# Fitting a minibinder to a Streptomyces DUF5753 domain-containing protein

This site posed a problem of mixed chemistry. On the target, a DUF5753 domain-containing protein from Streptomyces, small residues and hydrophobic patches lay among acidic and basic side chains. A 64-residue minibinder had to cover the nonpolar surface with its second and third helices while accommodating those charges. All structures and binding effects here came from computation rather than experiment.

Target sequence: MDDEVDRLLAIQREASSREWWTQYKGSMSSGMPRFVGIESAARSIQAFHPCLVLGLLQTEAYARALYEIAKPIDDTTNAFIENGVQLRMKRKESLLDEDDPLRLWVILYEPALRYIVGGDEIMREQYEEITRLAMLDHVTVQVLPQSVRGYLQVHNFSILYLDDPLPTTVQVDNAWGASSVSDTPQEVAQFTRKFSAMVASSLPPEDTPKLLQRLSREITD

Starting binder: MKDEYAQKLKDVIEENKGRLSPAKVRLARKLLKGFVKNKDVVGDPDIAREMFEFHLFLIRRVIQ

Here is the predicted structure of the unmutated complex.
């Protein structure tokens, strides 16, 4: 049994020898340095977020509230939180680059917008920020309604489109705080189909600001 | 230092730009720009080193 498993694993390793992310041999204390590096090279990102607002869309207050909620659970420090918040704000600058802005297409599952982070005022500001960013020609925000009956992916993922020679890459975060990264053509194609199916079931982008206005009024009430 | 890291990335690009297509030079410089943008908000020196090492890895793959 172990000998047969070892042989099958060896075959799999040979078949995926072109997966160049596994060639990185440096130490990595978390997934953040790798994701930031890949994001730095991306011309565009397609992302699905079912439970939280995507980091590139977050206000400083929303991001800080998330870190603060998790602080006693993750046993983090104030310095860690400040660095994390500031890195998220720095990453957002890519959307506003005058010469080569990062293009973003994101689907937010409606529950991600109904989970109130940090209180009513912070959440209303977050809705305003999403509306503002969605006005950019290179930023598309769609909401997948909670009434959807079609395909729904239960985990977040990002498809990062990089320029040659860097391959199109999929990233998925897991519950351990690590990330899985893949550039195999089969997996990239599969996640592309998942994204496309959810786009087809999402509200059109022009409806997003009106939905956010409605959600904002519901919080007040 | 993080400024030393940025200079090392720049040096690798400049040493190789003469043999690279304009598209590859642009991609390598985009990676450098991303590192320079983010480096000042990374307070943990181990994380900063990891960011540097991974950006260097990516740049080397572009110039290979």
């Amino acid at each position: 049994m172990d000998d047969e498993v070892d042989r099958l694993l060896a075959i799999q390793r040979e078949a995926s020898s072109r997966e160049w992310w596994t060639q990185y041999k440096g130490s990595m204390s978390s997934g953040m340095p790798r994701f930031v590096g890949i994001e730095s090279a991306a011309r565009s990102i397609q992302a699905f977020h079912p439970c939280l607002v995507l980091g590139l869309l977050q206000t400083e207050a929303y991001a800080r509230a998330l870190y603060e909620i998790a602080k006693p659970i993750d046993d983090t420090t104030n310095a860690f939180i400040e660095n994390g918040v500031q890195l998220r704000m720095k990453r957002k600058e890519s959307l506003l680059d005058e010469d080569d802005p990062l293009r973003l297409w994101v689907i937010l599952y409606e529950p991600a917008l109904r989970y109130i982070v940090g209180g009513d005022e912070i959440m209303r500001e977050q809705y305003e920020e999403i509306t503002r960013l969605a006005m950019l020609d290179h930023v598309t925000v769609q909401v997948l309604p909670q009434s959807v009956r079609g395909y729904l992916q239960v985990h977040n993922f990002s498809i990062l489109y990089l320029d040659d020679p860097l391959p199109t890459t999929v990233q998925v975060d897991n519950a351990w705080g690590a990330s899985s990264v893949s550039d195999t053509p089969q997996e990239v194609a599969q996640f592309t189909r998942k994204f496309s199916a959810m786009v087809a079931s999402s509200l059109p982008p022009e409806d997003t600001p009106k939905l956010l206005q409605r959600l904002s009024r519901e919080i007040t009430d | 230092m993080k400024d030393e890291y940025a200079q090392k990335l720049k040096d690798v690009i400049e040493e190789n730009k003469g043999r690279l297509s304009p598209a590859k030079v642009r991609l390598a410089r985009k990676l450098l720009k991303g590192f320079v943008k983010n480096k000042d908000v990374v307070g943990d020196p181990d994380i900063a080193r990891e960011m540097f090492e991974f950006h260097l890895f990516l740049i080397r793959r572009v110039i290979q």

Each mutant was compared with the parent sequence, meaning the best design up to that point. Residues belong to the binder unless labelled as the target's.

## 1. V41->S

V41, on helix 2, rested against target Q86, L87 and K90. Serine was predicted to be advantageous and entered the parent sequence. It kept target Q86 and L87 but released target K90, while M51 left target P33. This partly polar patch may have preferred less hydrophobic bulk than valine brought.

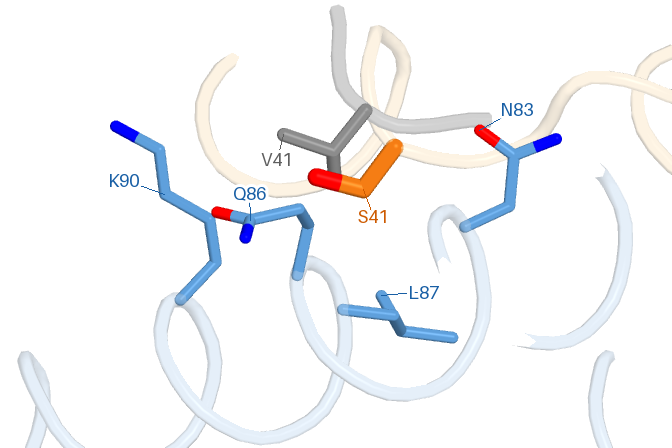
V41->S beside target N83, Q86, L87 and K90, with the old side chain gray, the new one orange and target residues blue. Throughout, dashed lines are the polar contacts of just the one model drawn; the text counts only contacts that most of the models share.

## 2. K37->R and F54->E

K37, on helix 2, touched target K90 and hydrogen-bonded to its backbone. F54, on helix 3, lay among target W21, Y24, M28, R34, G37 and I38. The pair was predicted to be advantageous, and both substitutions were carried forward.

The binder shifted: R37 lay against target K90 and S94, while E54 touched target P33 and formed a salt bridge with target R34. H55 also gained a hydrogen bond to target S40, and L58 and R61 reached target I38 and P167, respectively. The new seating may have outweighed the lost aromatic packing, though neither substitution could be credited alone.

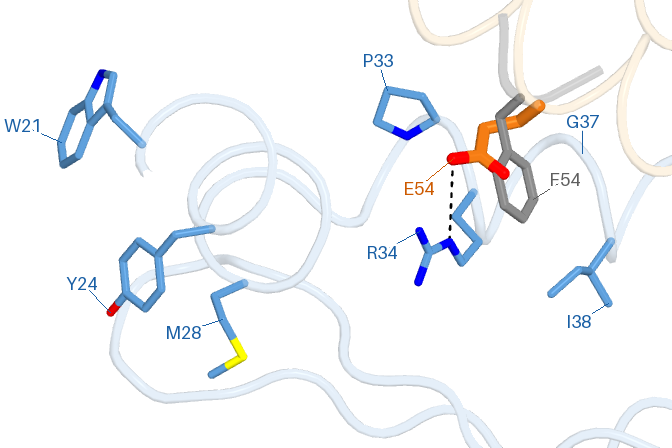
F54->E with target W21, Y24, M28, P33, R34, G37 and I38.

## 3. S41->A

S41 contacted target Q86 and L87. Alanine was predicted to be tolerated, with no real change, so serine stayed. A41 kept both neighbours, and M51 regained target P33. The serine hydroxyl therefore seemed dispensable.

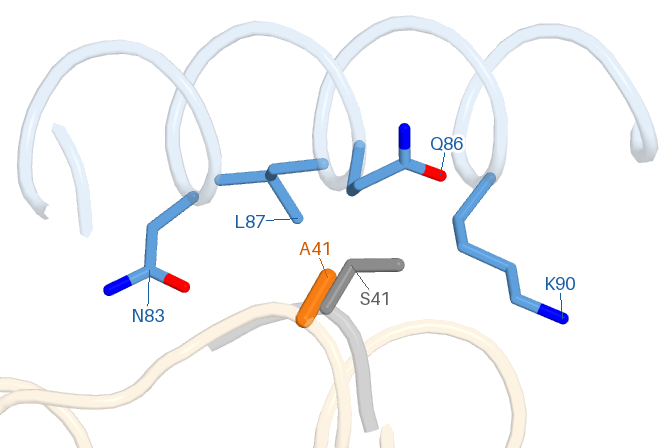
S41->A near target N83, Q86, L87 and K90.

## 4. F35->S

F35, on helix 2, only grazed target S40. Its replacement was predicted to be severely damaging. S35 made no lasting contact, and the binder moved, separating S41 from target L87 and H55 from target V36, although R37 gained salt bridges to target E93 and D97. The ring may have supported the binder's own fold, since its marginal target contact could hardly explain the loss.

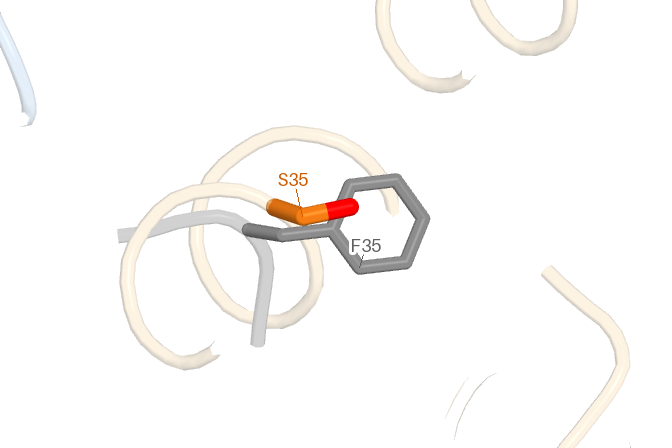
F35->S, with the parent binder superimposed on the mutant's pose.

## 5. S41->A and I47->V

S41 sat against target Q86 and L87, while I47, on helix 3, brushed target M32 and P33. Together the substitutions were predicted to be neutral, leaving the parent sequence in place. Both new residues kept those contacts, and F57 reached target Q12. Alanine alone had also been neutral, so trimming the peripheral I47 apparently mattered little.

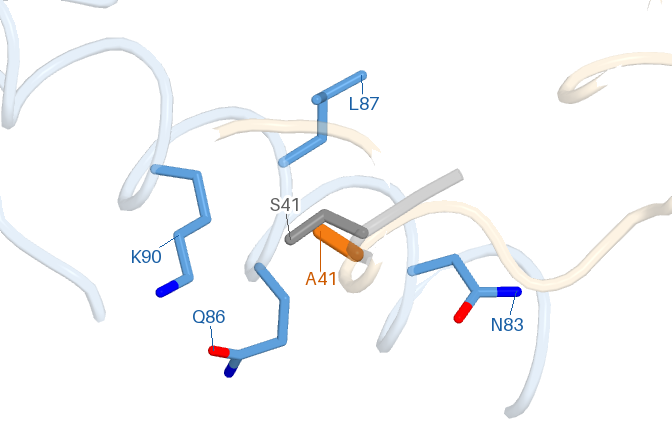
S41->A alongside target N83, Q86, L87 and K90.

## 6. K30->Q and R37->M

K30, on helix 2, touched target A41, hydrogen-bonded to the backbone of target A42 and formed a salt bridge with target D100. R37 leaned on target K90 and S94. This mutant was predicted to be severely damaging. It could not be placed reliably on the target, so its contacts were unknown. Removing two positive charges near target D97 and D100 was a plausible cause.

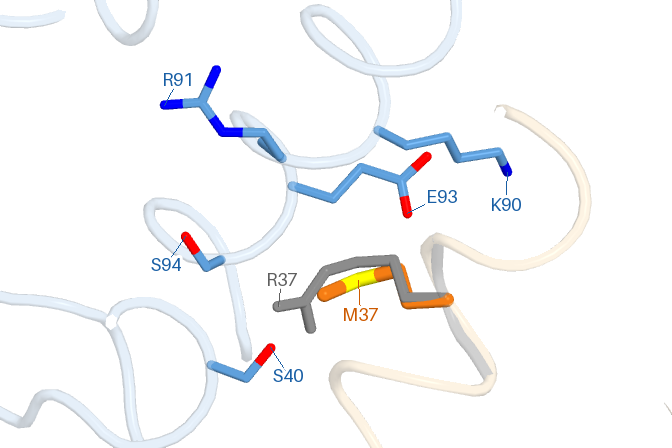
R37->M, with the mutant overlaid on the parent's pose, near target S40, K90, R91, E93 and S94.

## 7. R61->K

R61, on helix 3, lay along the target loop at L166 and P167. Lysine was predicted to be tolerated but offered no gain and was not kept. It touched only target L166, and E54 lost its salt bridge to target R34, suggesting that neither lost contact was essential.

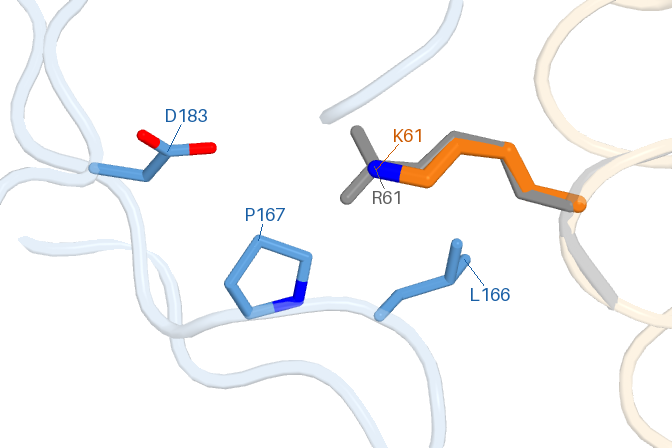
R61->K with target L166, P167 and D183.

## 8. R37->N

R37 stretched across target K90 and S94. Shortening it to asparagine was predicted to be damaging. N37 hydrogen-bonded to the backbone of target K90 but gave up the packing, and other contacts slipped, including that of H55 with target V36. Arginine's reach, its charge or both probably mattered here.

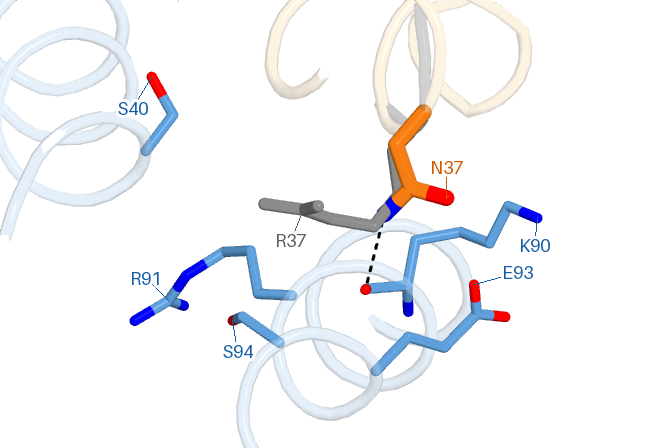
R37->N beside target S40, K90, R91, E93 and S94.

## 9. K24->L and K30->M

K24, on helix 2, scarcely reached target P165, whereas K30 engaged target A41, A42 and D100. The combination was predicted to be damaging. L24 only skimmed target D164 and P165. M30 still touched target A41 but lost both polar interactions, the likelier cause, and a new salt bridge from R37 to target D97 apparently did not compensate.

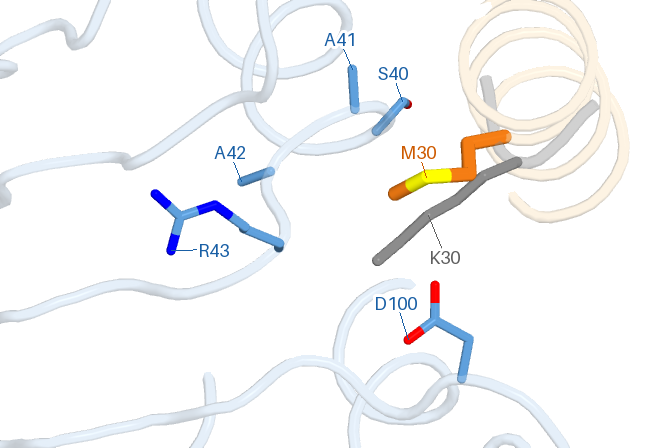
K30->M with target S40, A41, A42, R43 and D100.

## 10. K30->L

Here K30, the partner of target A41, A42 and D100, was changed alone. The predicted effect was severely damaging. Leucine retained only target A41, although R37 again paired with target D97. This isolated the lysine's importance: a hydrocarbon could mimic its stem, but presumably not the ammonium group that served both a backbone carbonyl and a carboxylate.

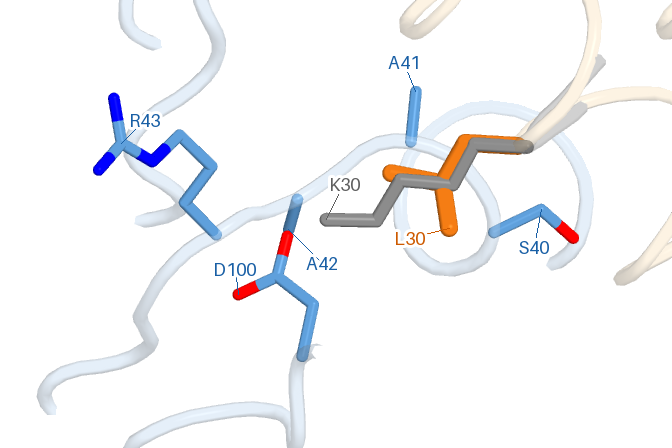
K30->L with target S40, A41, A42, R43 and D100.

## 11. V62->I

V62, near the end of helix 3, touched target L166. Isoleucine was predicted to be tolerated without benefit, so valine remained. I62 added target P165 while L27 lost target A41, suggesting that the loop had room for an extra carbon but offered little net reward.

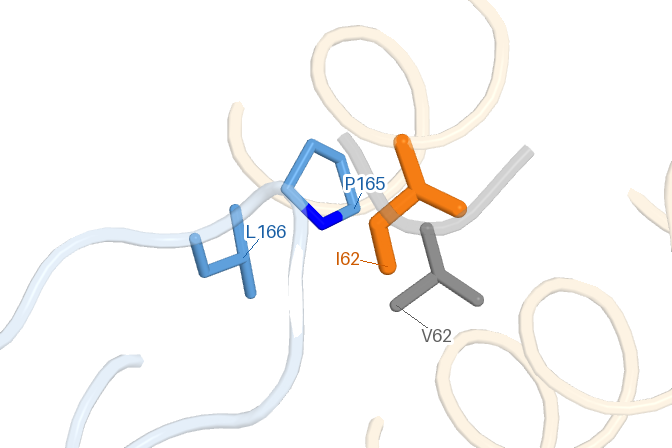
V62->I against target P165 and L166.

## 12. L31->V and S41->T

L31, on helix 2, covered target A41, and S41 met target Q86 and L87. Predicted binding was essentially unchanged, and the parent sequence stood. V31 drew back to a glancing contact, T41 added target K90, and H55 lost its hydrogen bond to target S40. Unless opposing effects cancelled, touching target K90 from this position was not harmful in itself.

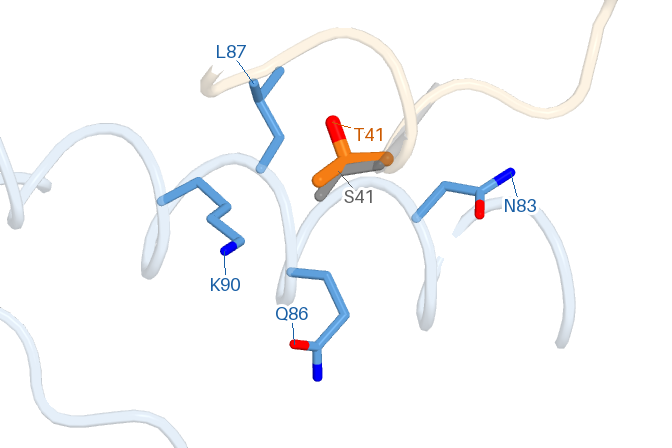
S41->T near target N83, Q86, L87 and K90.

## 13. K33->Q and S41->D

K33, on helix 2, formed a salt bridge with target D97, while S41 adjoined target Q86 and L87. Changing both was predicted to be highly damaging. Q33 had no stable partner, although D41 gained a salt bridge to target K90. The lost lysine pairing, the cost of stripping water from aspartate or both could have been responsible.

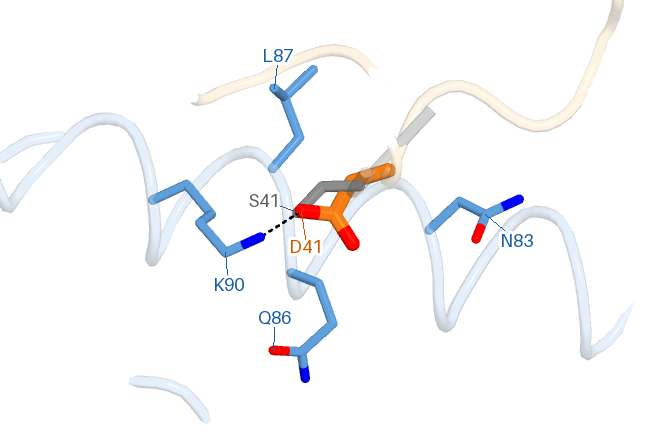
S41->D near target N83, Q86, L87 and K90.

## 14. L27->R and S41->L

L27, on helix 2, nestled among target A41, D163 and L166, and S41 bordered target Q86 and L87. This pair was predicted to be severely damaging. R27 formed a salt bridge with target D163 and a hydrogen bond to the backbone of target D164, but left its nonpolar neighbours. L41 added target K90, while K30, E54 and H55 each lost an interaction. Lost packing at binder position 27 or excess bulk at 41 may have unsettled the interface.

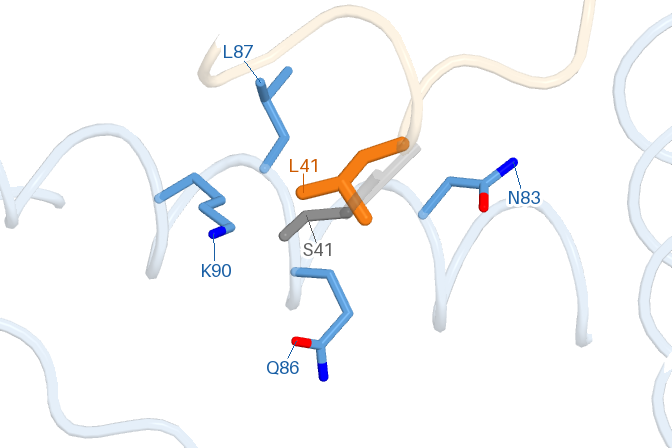
S41->L near target N83, Q86, L87 and K90.

## 15. L31->I and H55->F

L31 touched target A41. H55, on helix 3, lay over target V36 and G37 and hydrogen-bonded to target S40. These substitutions were predicted to be advantageous, and both were kept.

I31 retained target A41, and F55 covered target V36, G37 and S40 without the hydrogen bond. R37 gained a salt bridge to target D97, and N38 reached target V36. A phenyl ring plausibly suited the flat surface around a glycine, though its contribution could not be separated from isoleucine's.

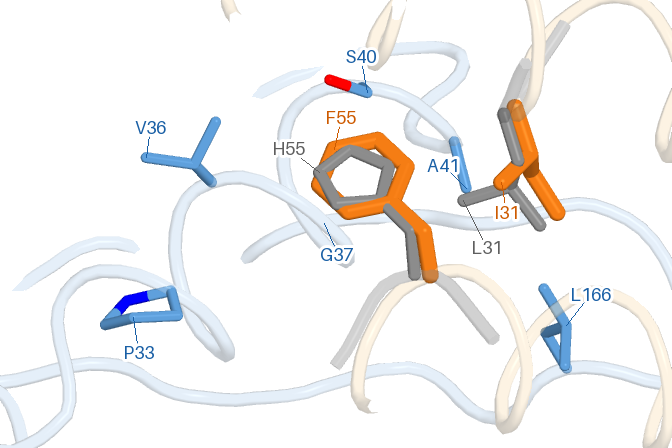
H55->F and L31->I with target P33, V36, G37, S40, A41 and L166.

## What the predictions favored

The best design combined L31->I, K37->R, V41->S, F54->E and H55->F, and was predicted to bind far better than the start.

Final binder: MKDEYAQKLKDVIEENKGRLSPAKVRLARKILKGFVRNKDSVGDPDIAREMFEEFLFLIRRVIQ

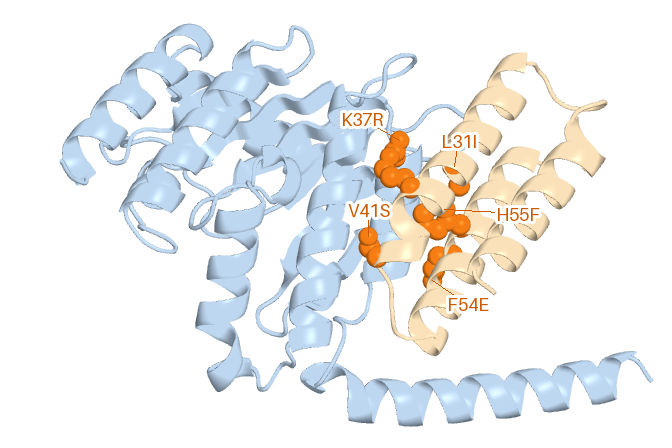
The whole final complex, with the target pale blue, the binder pale orange and side chains that differ from the start as orange spheres.

On helix 2, the predictions favored long basic side chains: K30 facing target D100 and the backbone of target A42, with K33 and R37 facing target D97. The evidence was clearest for K30. Aliphatic L27 and I31 covered target L166 and A41, respectively, while binder position 41 suited serine or alanine and accepted threonine in a double mutant.

On helix 3, the favored arrangement put E54 beside target R34, F55 and L58 over the target helix around G37, and R61 and V62 against the target loop at L166, where conservative changes made little difference.

The predictions argued against removing the charge at K30, shortening R37 to asparagine or replacing the ring of F35 with a small polar group. Paired substitutions also cast doubt on arginine at binder position 27, glutamine at 33, and aspartate or leucine at 41, even where a new salt bridge formed.